Nanobody designs against the ribonuclease P protein component

The target was the ribonuclease P protein component from Eggerthellaceae.

Target sequence: MRNTIKSSTEISSIFTHGKRYNTSGMTLIVLDAQHGPSGRVAFIAGKKNGNAVWRNAAKRRMRALCADFGGSISGLDIVFLAKRRILQLPYQKLQNEGMKIMRSLRKEEAQRNEQEA

Starting nanobody (VHH), numbered sequentially along the chain: DVQLVESGGGLVQAGGSLRLSCAASGFTVRDSLMYWGRQAPGKGREWVSGILARSGRTAYASSVKGRFTISRDNAKNTLYLQMNNLKPEDTALYYCVKIVISGDSDDGVYDYEEYWGQGTQVTVSS

Folding the sequences together gives this model.
């Protein structure tokens, strides 16, 4: 079960202030959590990239990838933003690229928490 | 009817400056989530700088921070990008974007819609 970002206002803030990490099929936009110590996620698809069927499939794929990455990261809000090609790329490629980013973020957060402890 | 018209691009030598403008109609710039993006030849699109609706808080990609400044003039309904100390790697088609994010969501899934201008070319020679 994922802790999710429930407000479009919060999504807008992450779009503006978050650090972007690009992959071949999606962008991860990362901002320090402003809602508390728990990490949260959201999955977003653009209307310009496809119809409702495509958008739902893209979000479902990103939800599956997020689960493979171990879910949210304590202390971070992460927006998963689908690129047009997300459904055309091999799942394993998306998995490998996203995992590298998520592992780096977990390492950074673990180090931050040690310094604050 | 949302329209975005970019201008102010051109050819400039490395170290130079340009100011891009995005004239908006059909919506109020102050009330909108907007950003500048760019696309270099043969590359994907890159988010460059954004500005929040209402508050006007700004953010920048690390590659341009300290050199570029996003701003808006609410009276003219226009978004700007001041680009200083330009480098050859800044060569790209620059475009402004309006973003609309659909609703609130208990399950954390959203749609978004982007409205794009045609862009203005910036070419930085060495």
């Amino acid at each position: 079960m994922r802790n999710t970002i429930k407000s479009s206002t919060e999504i807008s803030s992450i779009f503006t202030h978050g650090k972007r990490y690009n992959t071949s099929g999606m962008t991860l936009i990362v901002l320090d959590a402003q809602h508390g110590p728990s990490g949260r996620v959201a999955f977003i698809a653009g209307k310009k990239n496809g119809n409702a069927v495509w958008r739902n499939a893209a979000k479902r794929r990103m939800r599956a990838l997020c689960a493979d990455f171990g879910g949210s990261i304590s202390g971070l809000d992460i927006v998963f933003l689908a690129k047009r090609r997300i459904l055309q790329l091999p799942y394993q490629k998306l998995q490998n690229e996203g995992m590298k980013i998520m592992r780096s973020l977990r390492k950074e957060e673990a180090q931050r928490n040690e310094q604050e402890a | 009817d949302v329209q975005l018209v970019e201008s102010g691009g051109g050819l400039v030598q490395a170290g130079g400056s340009l100011r891009l403008s995005c004239a908006a109609s059909g919506f109020t710039v102050r009330d909108s989530l907007m950003y500048w993006g760019r696309q270099a030849p043969g590359k994907g699109r890159e988010w460059v700088s954004g500005i929040l609706a209402r508050s006007g808080r700004t953010a920048y990609a690390s590659s341009v921070k300290g050199r570029f400044t996003i701003s808006r003039d609410n009276a003219k309904n226009t978004l700007y990008l001041q680009m200083n100390n330009l480098k050859p790697e800044d060569t790209a088609l620059y475009y402004c974007v309006k973003i609309v994010i659909s609703g609130d969501s208990d399950d954390g899934v959203y749609d978004y819609e982007e409205y794009w201008g045609q862009g203005t070319q910036v070419t930085v020679s060495s």

All structures and binding outcomes were predicted from modeled interfaces, and none was measured.

1. The first design changed G to N at position 108 of the binder, in CDR3, where the glycine formed a backbone-to-backbone hydrogen bond with target F43. The result was a predicted loss, and the starting sequence remained the running best. The mutant could not be placed reliably on the target, so its contacts were unknown. This part of the loop may have needed the small size or backbone freedom of glycine.

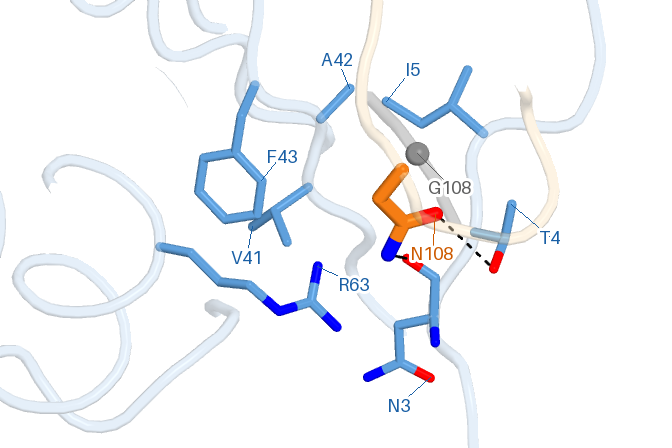
G to N at position 108, with the old residue in gray, the new side chain in orange, and target residues, including I5, F43 and R63, in blue. Each close-up shows one of several predicted models, with close polar atoms joined by dashes; some don't hold up in repeat predictions, and the text doesn't count them.

2. The same glycine, paired with the backbone of target F43, was next mutated from G to R at position 108. This was predicted to destabilize the complex greatly and was not kept. Again no dependable binding arrangement emerged. Since both a neutral amide and a long cationic side chain fared poorly, crowding or backbone strain seemed a likelier common cause than charge.

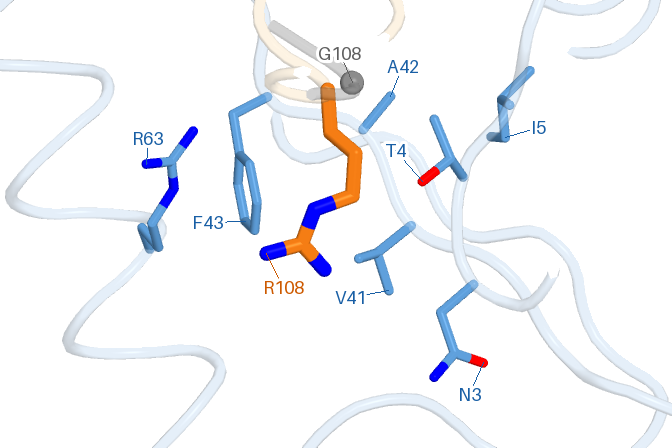
G to R at position 108, shown with target I5, V41, F43 and R63.

3. Mutation of S to G at position 105 removed a CDR3 side chain that only grazed target I5 and K6. Predicted binding was essentially unchanged, and the serine was retained. The glycine backbone formed a hydrogen bond with target T4, while binder D106 lost its backbone bond to target K6 and binder W47 lost its packing against target T16. These changes may have roughly cancelled.

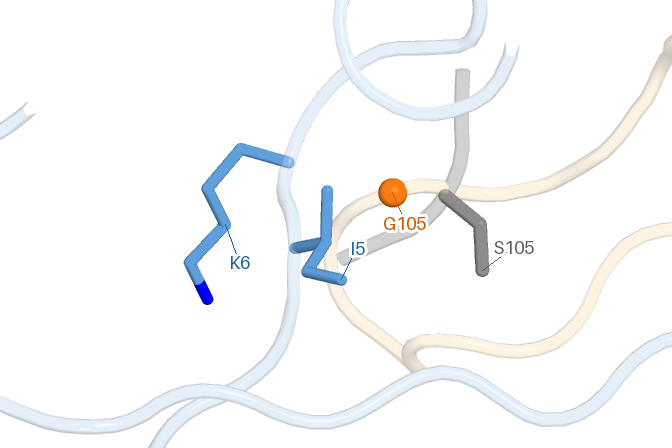
S to G at position 105, beside target I5 and K6.

4. In CDR1, L to D at position 33 replaced a leucine that rested against S12 in a target helix. The design gave a predicted gain and became the running best. The aspartate formed a hydrogen bond with target S12 and lay against both S12 and T16, although binder D106 lost its backbone bond to target K6. A short hydrogen-bond acceptor probably suited this hydroxyl-bearing patch of the helix better than a hydrocarbon side chain did.

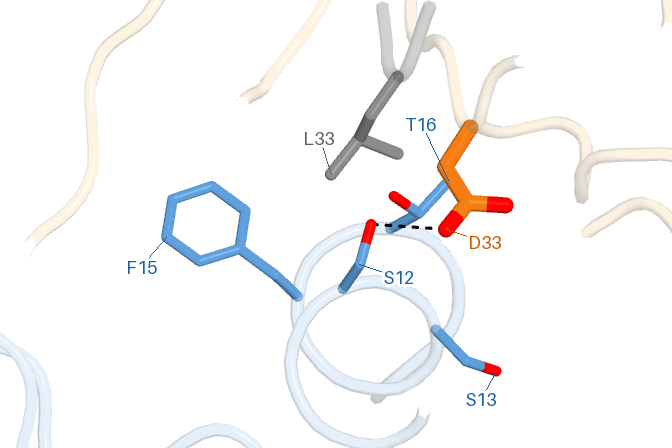
L to D at position 33, with target S12, S13, F15 and T16.

5. Two CDR3 mutations were combined, G to T at position 103 and V to I at position 109. G103 had made only marginal contact with target S8, whereas V109 had packed against target F43 and K59. A large predicted loss followed, and neither mutation was carried forward. The modeled complex was too uncertain for contacts to be assigned. Both mutations added bulk and might have disturbed the loop, but their effects could not be separated.

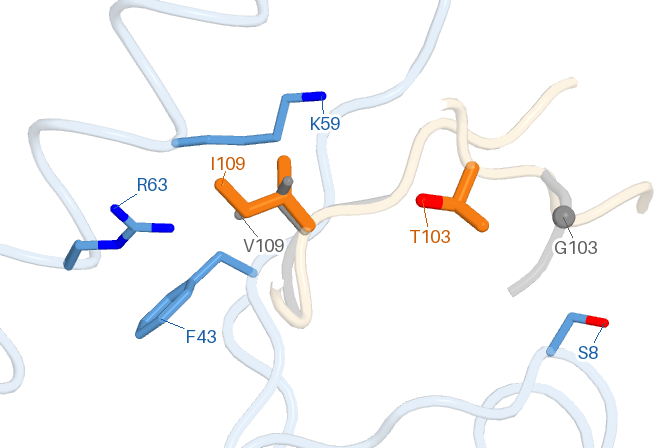
V to I at position 109 and G to T at position 103, with target S8, F43, K59 and R63.

6. In CDR2, A to N at position 59 enlarged a residue that sat against target H17. The mutation was predicted to destabilize the complex, leaving design 4 as the running best. The asparagine kept the packing and added a hydrogen bond to the H17 backbone. In CDR3, however, binder D104 lost its hydrogen bonds to target S8, and binder S105 engaged target K6 differently. These distant changes may have outweighed the new bond.

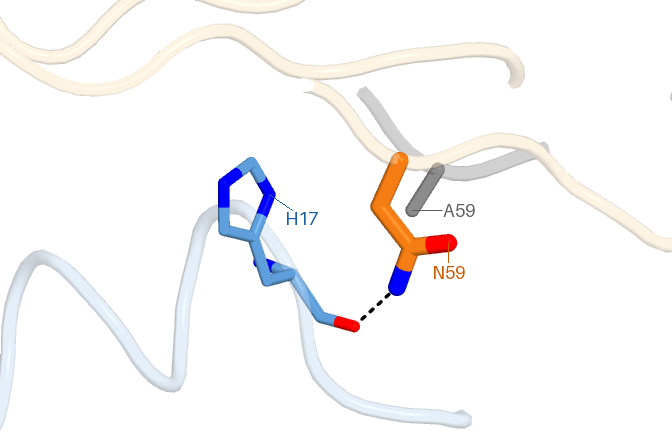
A to N at position 59, next to target H17.

7. Mutation of V to D at position 109 put a charge where the CDR3 valine had leaned on target F43 and K59. The outcome was a predicted loss, so the valine stayed. The aspartate retained contact with target K59 and formed a salt bridge with target R63, but no longer packed against F43. Binder W47 and D104 also lost interactions. The salt bridge apparently did not repay the lost contacts and the cost of taking a carboxylate out of water.

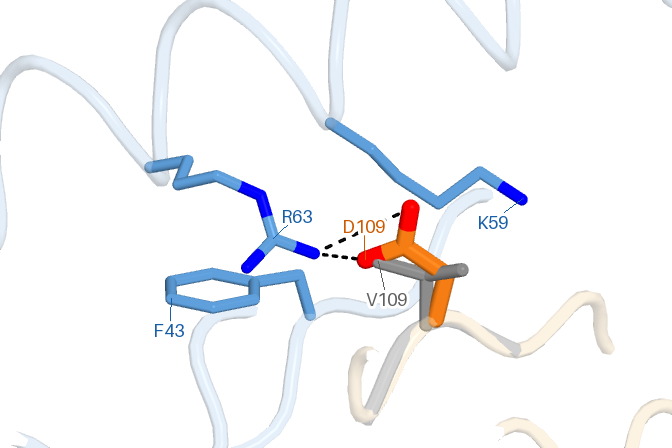
V to D at position 109, among target F43, K59 and R63.

8. This design paired A to N at position 59 with Y to P at position 112. A59 had touched target H17. Y112, in CDR3, had packed against target F15, I44, A45, G46 and L81, and its backbone had bonded to those of target A45 and K47. The pair was predicted to stabilize the complex, and both mutations entered the running best. N59 again bonded to the target H17 backbone, while P112, lacking an amide hydrogen, made neither backbone bond and touched only target F15 and I44. Binder Y35 gained a hydrogen bond to target R20 and binder W47 settled against target H17 and G18, although binder D104 released target S8. Because N59 alone had been unfavorable in design 6, the proline made the difference in this background, perhaps by trading backbone pairing for a better fit around the end of the target helix.

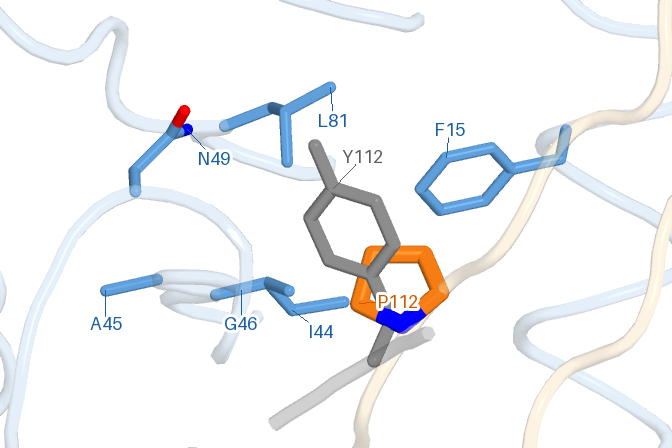
Y to P at position 112, with target F15, I44, A45, G46 and L81.

9. I to V at position 101 was tested together with P to S at position 112, both in CDR3. I101 had contacted target S8, I11, S12 and F15, and P112 had contacted target F15 and I44. The predicted loss was large, and the design was set aside. Neither new residue packed against F15. S112 restored the backbone bonds to target A45 and K47, but binder Y35 lost its bond to target R20, and binder R45 approached the similarly charged target K48. Uncovering F15 plausibly contributed, though neither mutation could be blamed individually.

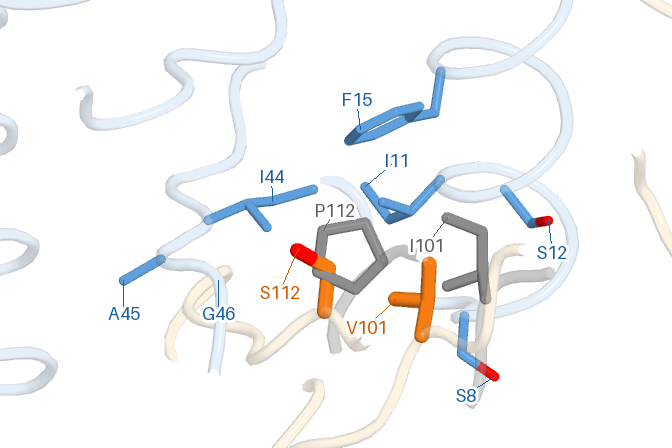
I to V at position 101 and P to S at position 112, with target S8, I11, S12, F15 and I44.

10. The CDR2 mutation I to L at position 51 altered a residue that only brushed target T16 and H17. It made no appreciable difference to predicted binding, and design 8 remained the running best. The leucine was just as peripheral, which probably explained why exchanging one isomer for the other mattered so little.

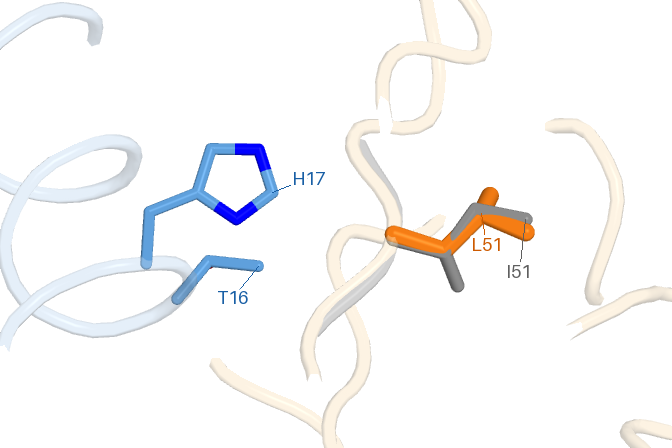
I to L at position 51, near target T16 and H17.

11. The same exchange was made in CDR3, I to L at position 101, where the isoleucine lay across target S8, I11, S12 and F15. It was predicted to destabilize the complex strongly and was discarded. The leucine kept these contacts except that with S8. Binder G50 lost a backbone hydrogen bond to target H17, while binder Y110 gained a bond to the target S8 backbone. The β-branched shape of isoleucine may have fitted the helix better, but these modest changes did not explain the size of the loss.

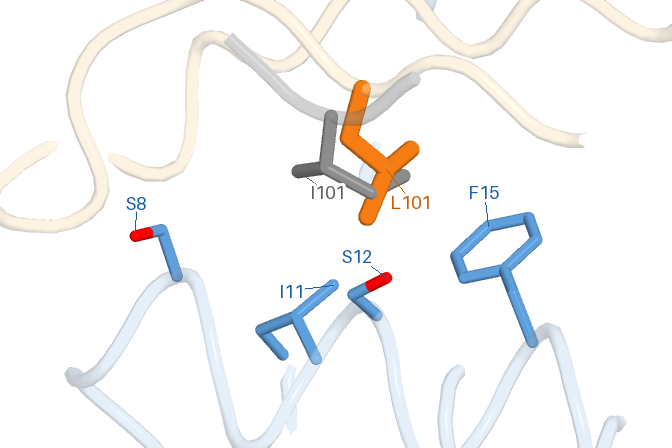
I to L at position 101, against target S8, I11, S12 and F15.

12. D to S at position 104 was combined with the reversion P to Y at position 112. D104 had no persistent contact with the target, and P112 rested on target F15 and I44. A large predicted loss resulted, and both mutations were dropped. S104 found no lasting partner, whereas Y112 regained its broad packing and its backbone bonds to target A45 and K47. The binder shifted, losing the bond from Y35 to target R20 and the contact of W47 with target G18. This resembled a reversal of design 8 and pointed toward the tyrosine, although an effect of the serine was not excluded.

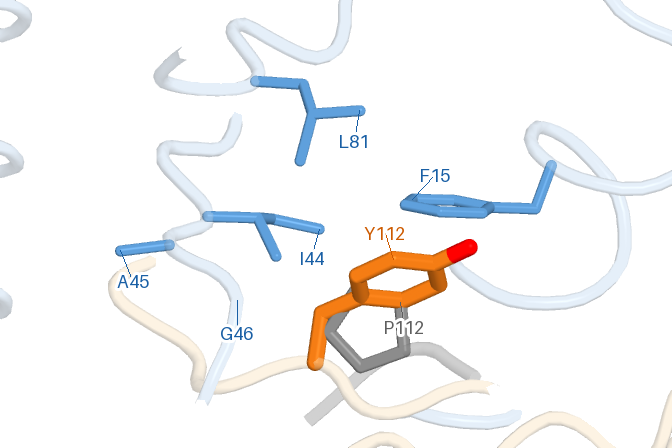
P to Y at position 112, with target F15, I44, A45, G46 and L81.

13. Mutation of I to V at position 99 shortened a CDR3 side chain that had packed against target F15 and T16. This brought a predicted gain, and the design became the running best. The valine kept F15 and touched target S12 in place of T16, with no other contact changes apparent. The smaller side chain, still β-branched and nonpolar, may have sat more comfortably against the helix.

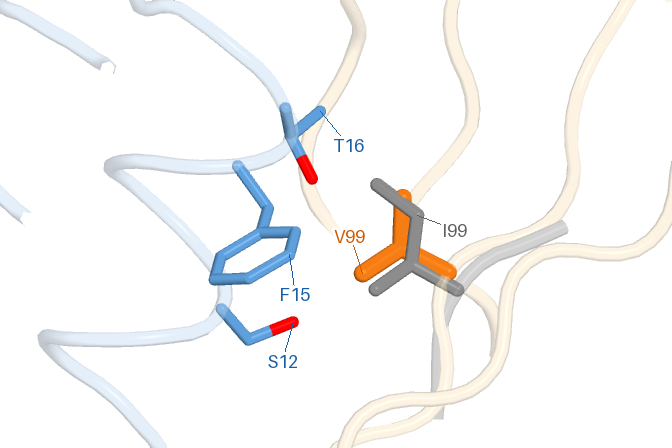
I to V at position 99, beside target S12, F15 and T16.

14. An aromatic ring was introduced by I to F at position 101, replacing the isoleucine that contacted target S8, I11, S12 and F15. The complex was predicted to be much less stable, and the isoleucine was kept. The phenylalanine preserved all of those contacts and also reached target I44. However, binder Y35 parted from target R20, and binder W47 exchanged target G18 for R20. The added bulk probably changed how the helix was seated, at the expense of interactions farther along it.

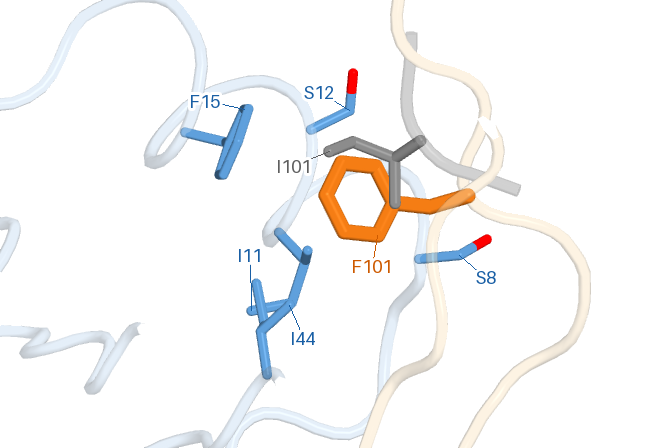
I to F at position 101, with target S8, I11, S12, F15 and I44.

15. In CDR1, D to W at position 33 replaced the aspartate that bonded to target S12 and lay against target T16. The design incurred a large predicted loss and was not retained. The tryptophan spread over target T9, S12, S13 and T16 but did not reproduce the hydrogen bond. As with the original leucine, a largely nonpolar side chain seemed a poorer match for these serines and threonines, even when it touched more of them.

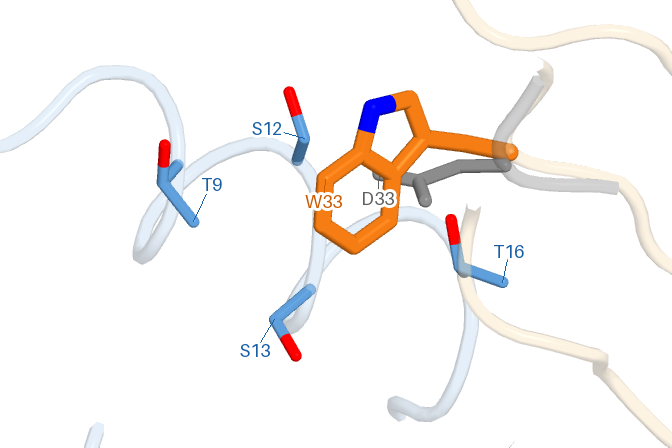
D to W at position 33, with target T9, S12, S13 and T16.

16. Mutation of P to L at position 112 substituted a flexible aliphatic residue for the proline that touched target F15 and I44. It was predicted to destabilize the complex markedly, so the proline stayed. The leucine contacted target F15 and G46 and re-formed the backbone bonds to target A45 and K47. The binder moved, separating its Y35 from target R20 and its W47 from target H17. Tyrosine, serine and leucine had thus all shown this backbone pairing without the bond from Y35 to R20, suggesting that the two interactions competed.

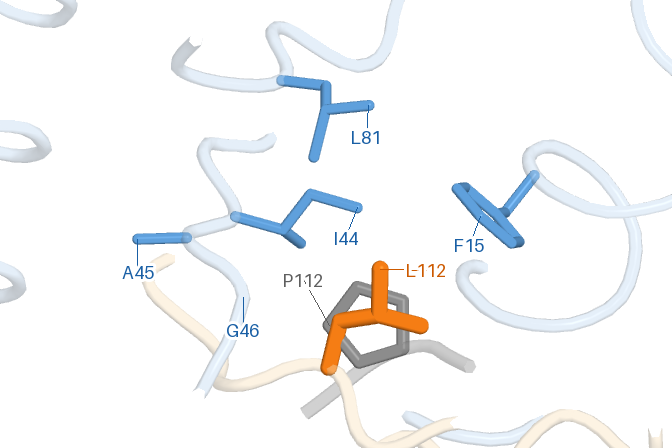
P to L at position 112, with target F15, I44, A45, G46 and L81.

17. L to A at position 52 was paired with D to Y at position 104. L52, in CDR2, had covered target S13, T16 and H17, while D104 had no stable partner on the target. The result was a large predicted loss, and the running best was unchanged. The alanine scarcely reached H17, the tyrosine made no lasting contact, and the backbones of binder G50 and R57 lost their hydrogen bonds to target H17. Lost leucine packing was the more evident explanation, but neither mutation was tested alone.

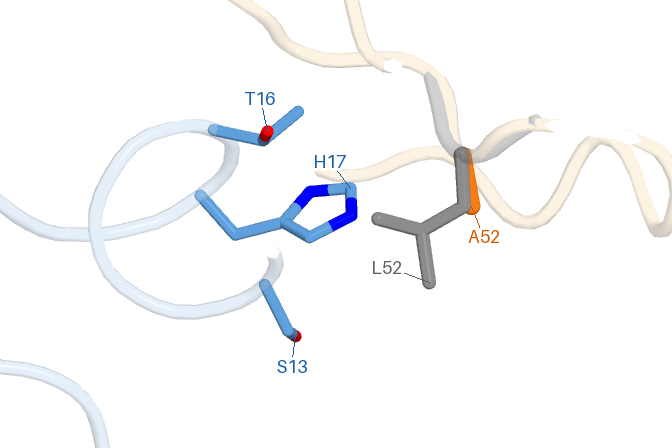
L to A at position 52, beside target S13, T16 and H17.

Design 13 was the best overall, with a confidently modeled interface and a large predicted gain over the starting nanobody. It carried L to D at position 33, A to N at position 59, I to V at position 99 and Y to P at position 112.

Final sequence: DVQLVESGGGLVQAGGSLRLSCAASGFTVRDSDMYWGRQAPGKGREWVSGILARSGRTNYASSVKGRFTISRDNAKNTLYLQMNNLKPEDTALYYCVKVVISGDSDDGVYDPEEYWGQGTQVTVSS

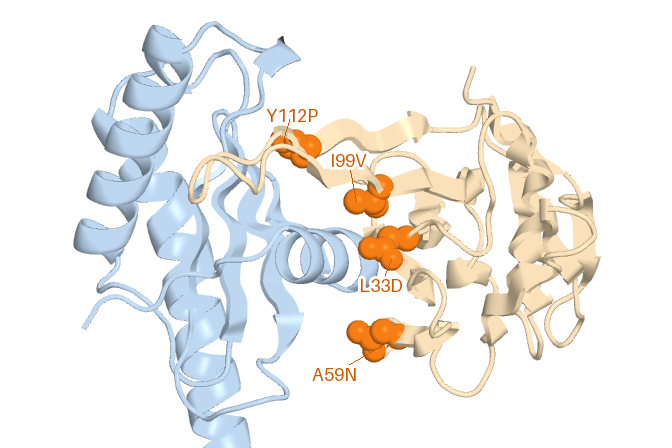
The whole final complex, with the target in pale blue, the binder in pale orange, and the side chains that differ from the start as orange spheres.

The predictions favored a binder fitted closely to the target helix from S8 to H17 and to nearby R20 and I44. The nonpolar patch of target I11, F15 and I44 was best met by compact hydrophobic residues: valine at binder position 99, isoleucine at 101 and proline at 112, alongside Y110. The polar side of the helix favored a short hydrogen-bond acceptor, aspartate, at position 33. Binder W47, L52 and N59 and the backbones of G50 and R57 surrounded target H17, although N59 was part of a predicted gain only together with P112. Binder Y35 and E114 held target R20 by a hydrogen bond and a salt bridge, and binder D111 engaged target K47, but these positions were not varied.

The predictions disfavored bulky nonpolar residues at binder position 33, leucine or phenylalanine at 101, and replacements for P112 that restored backbone pairing with target A45 and K47. In the backgrounds tested, they also disfavored asparagine or arginine at 108 and aspartate at 109. Extra local contacts often accompanied a predicted loss when interactions elsewhere along the helix were given up.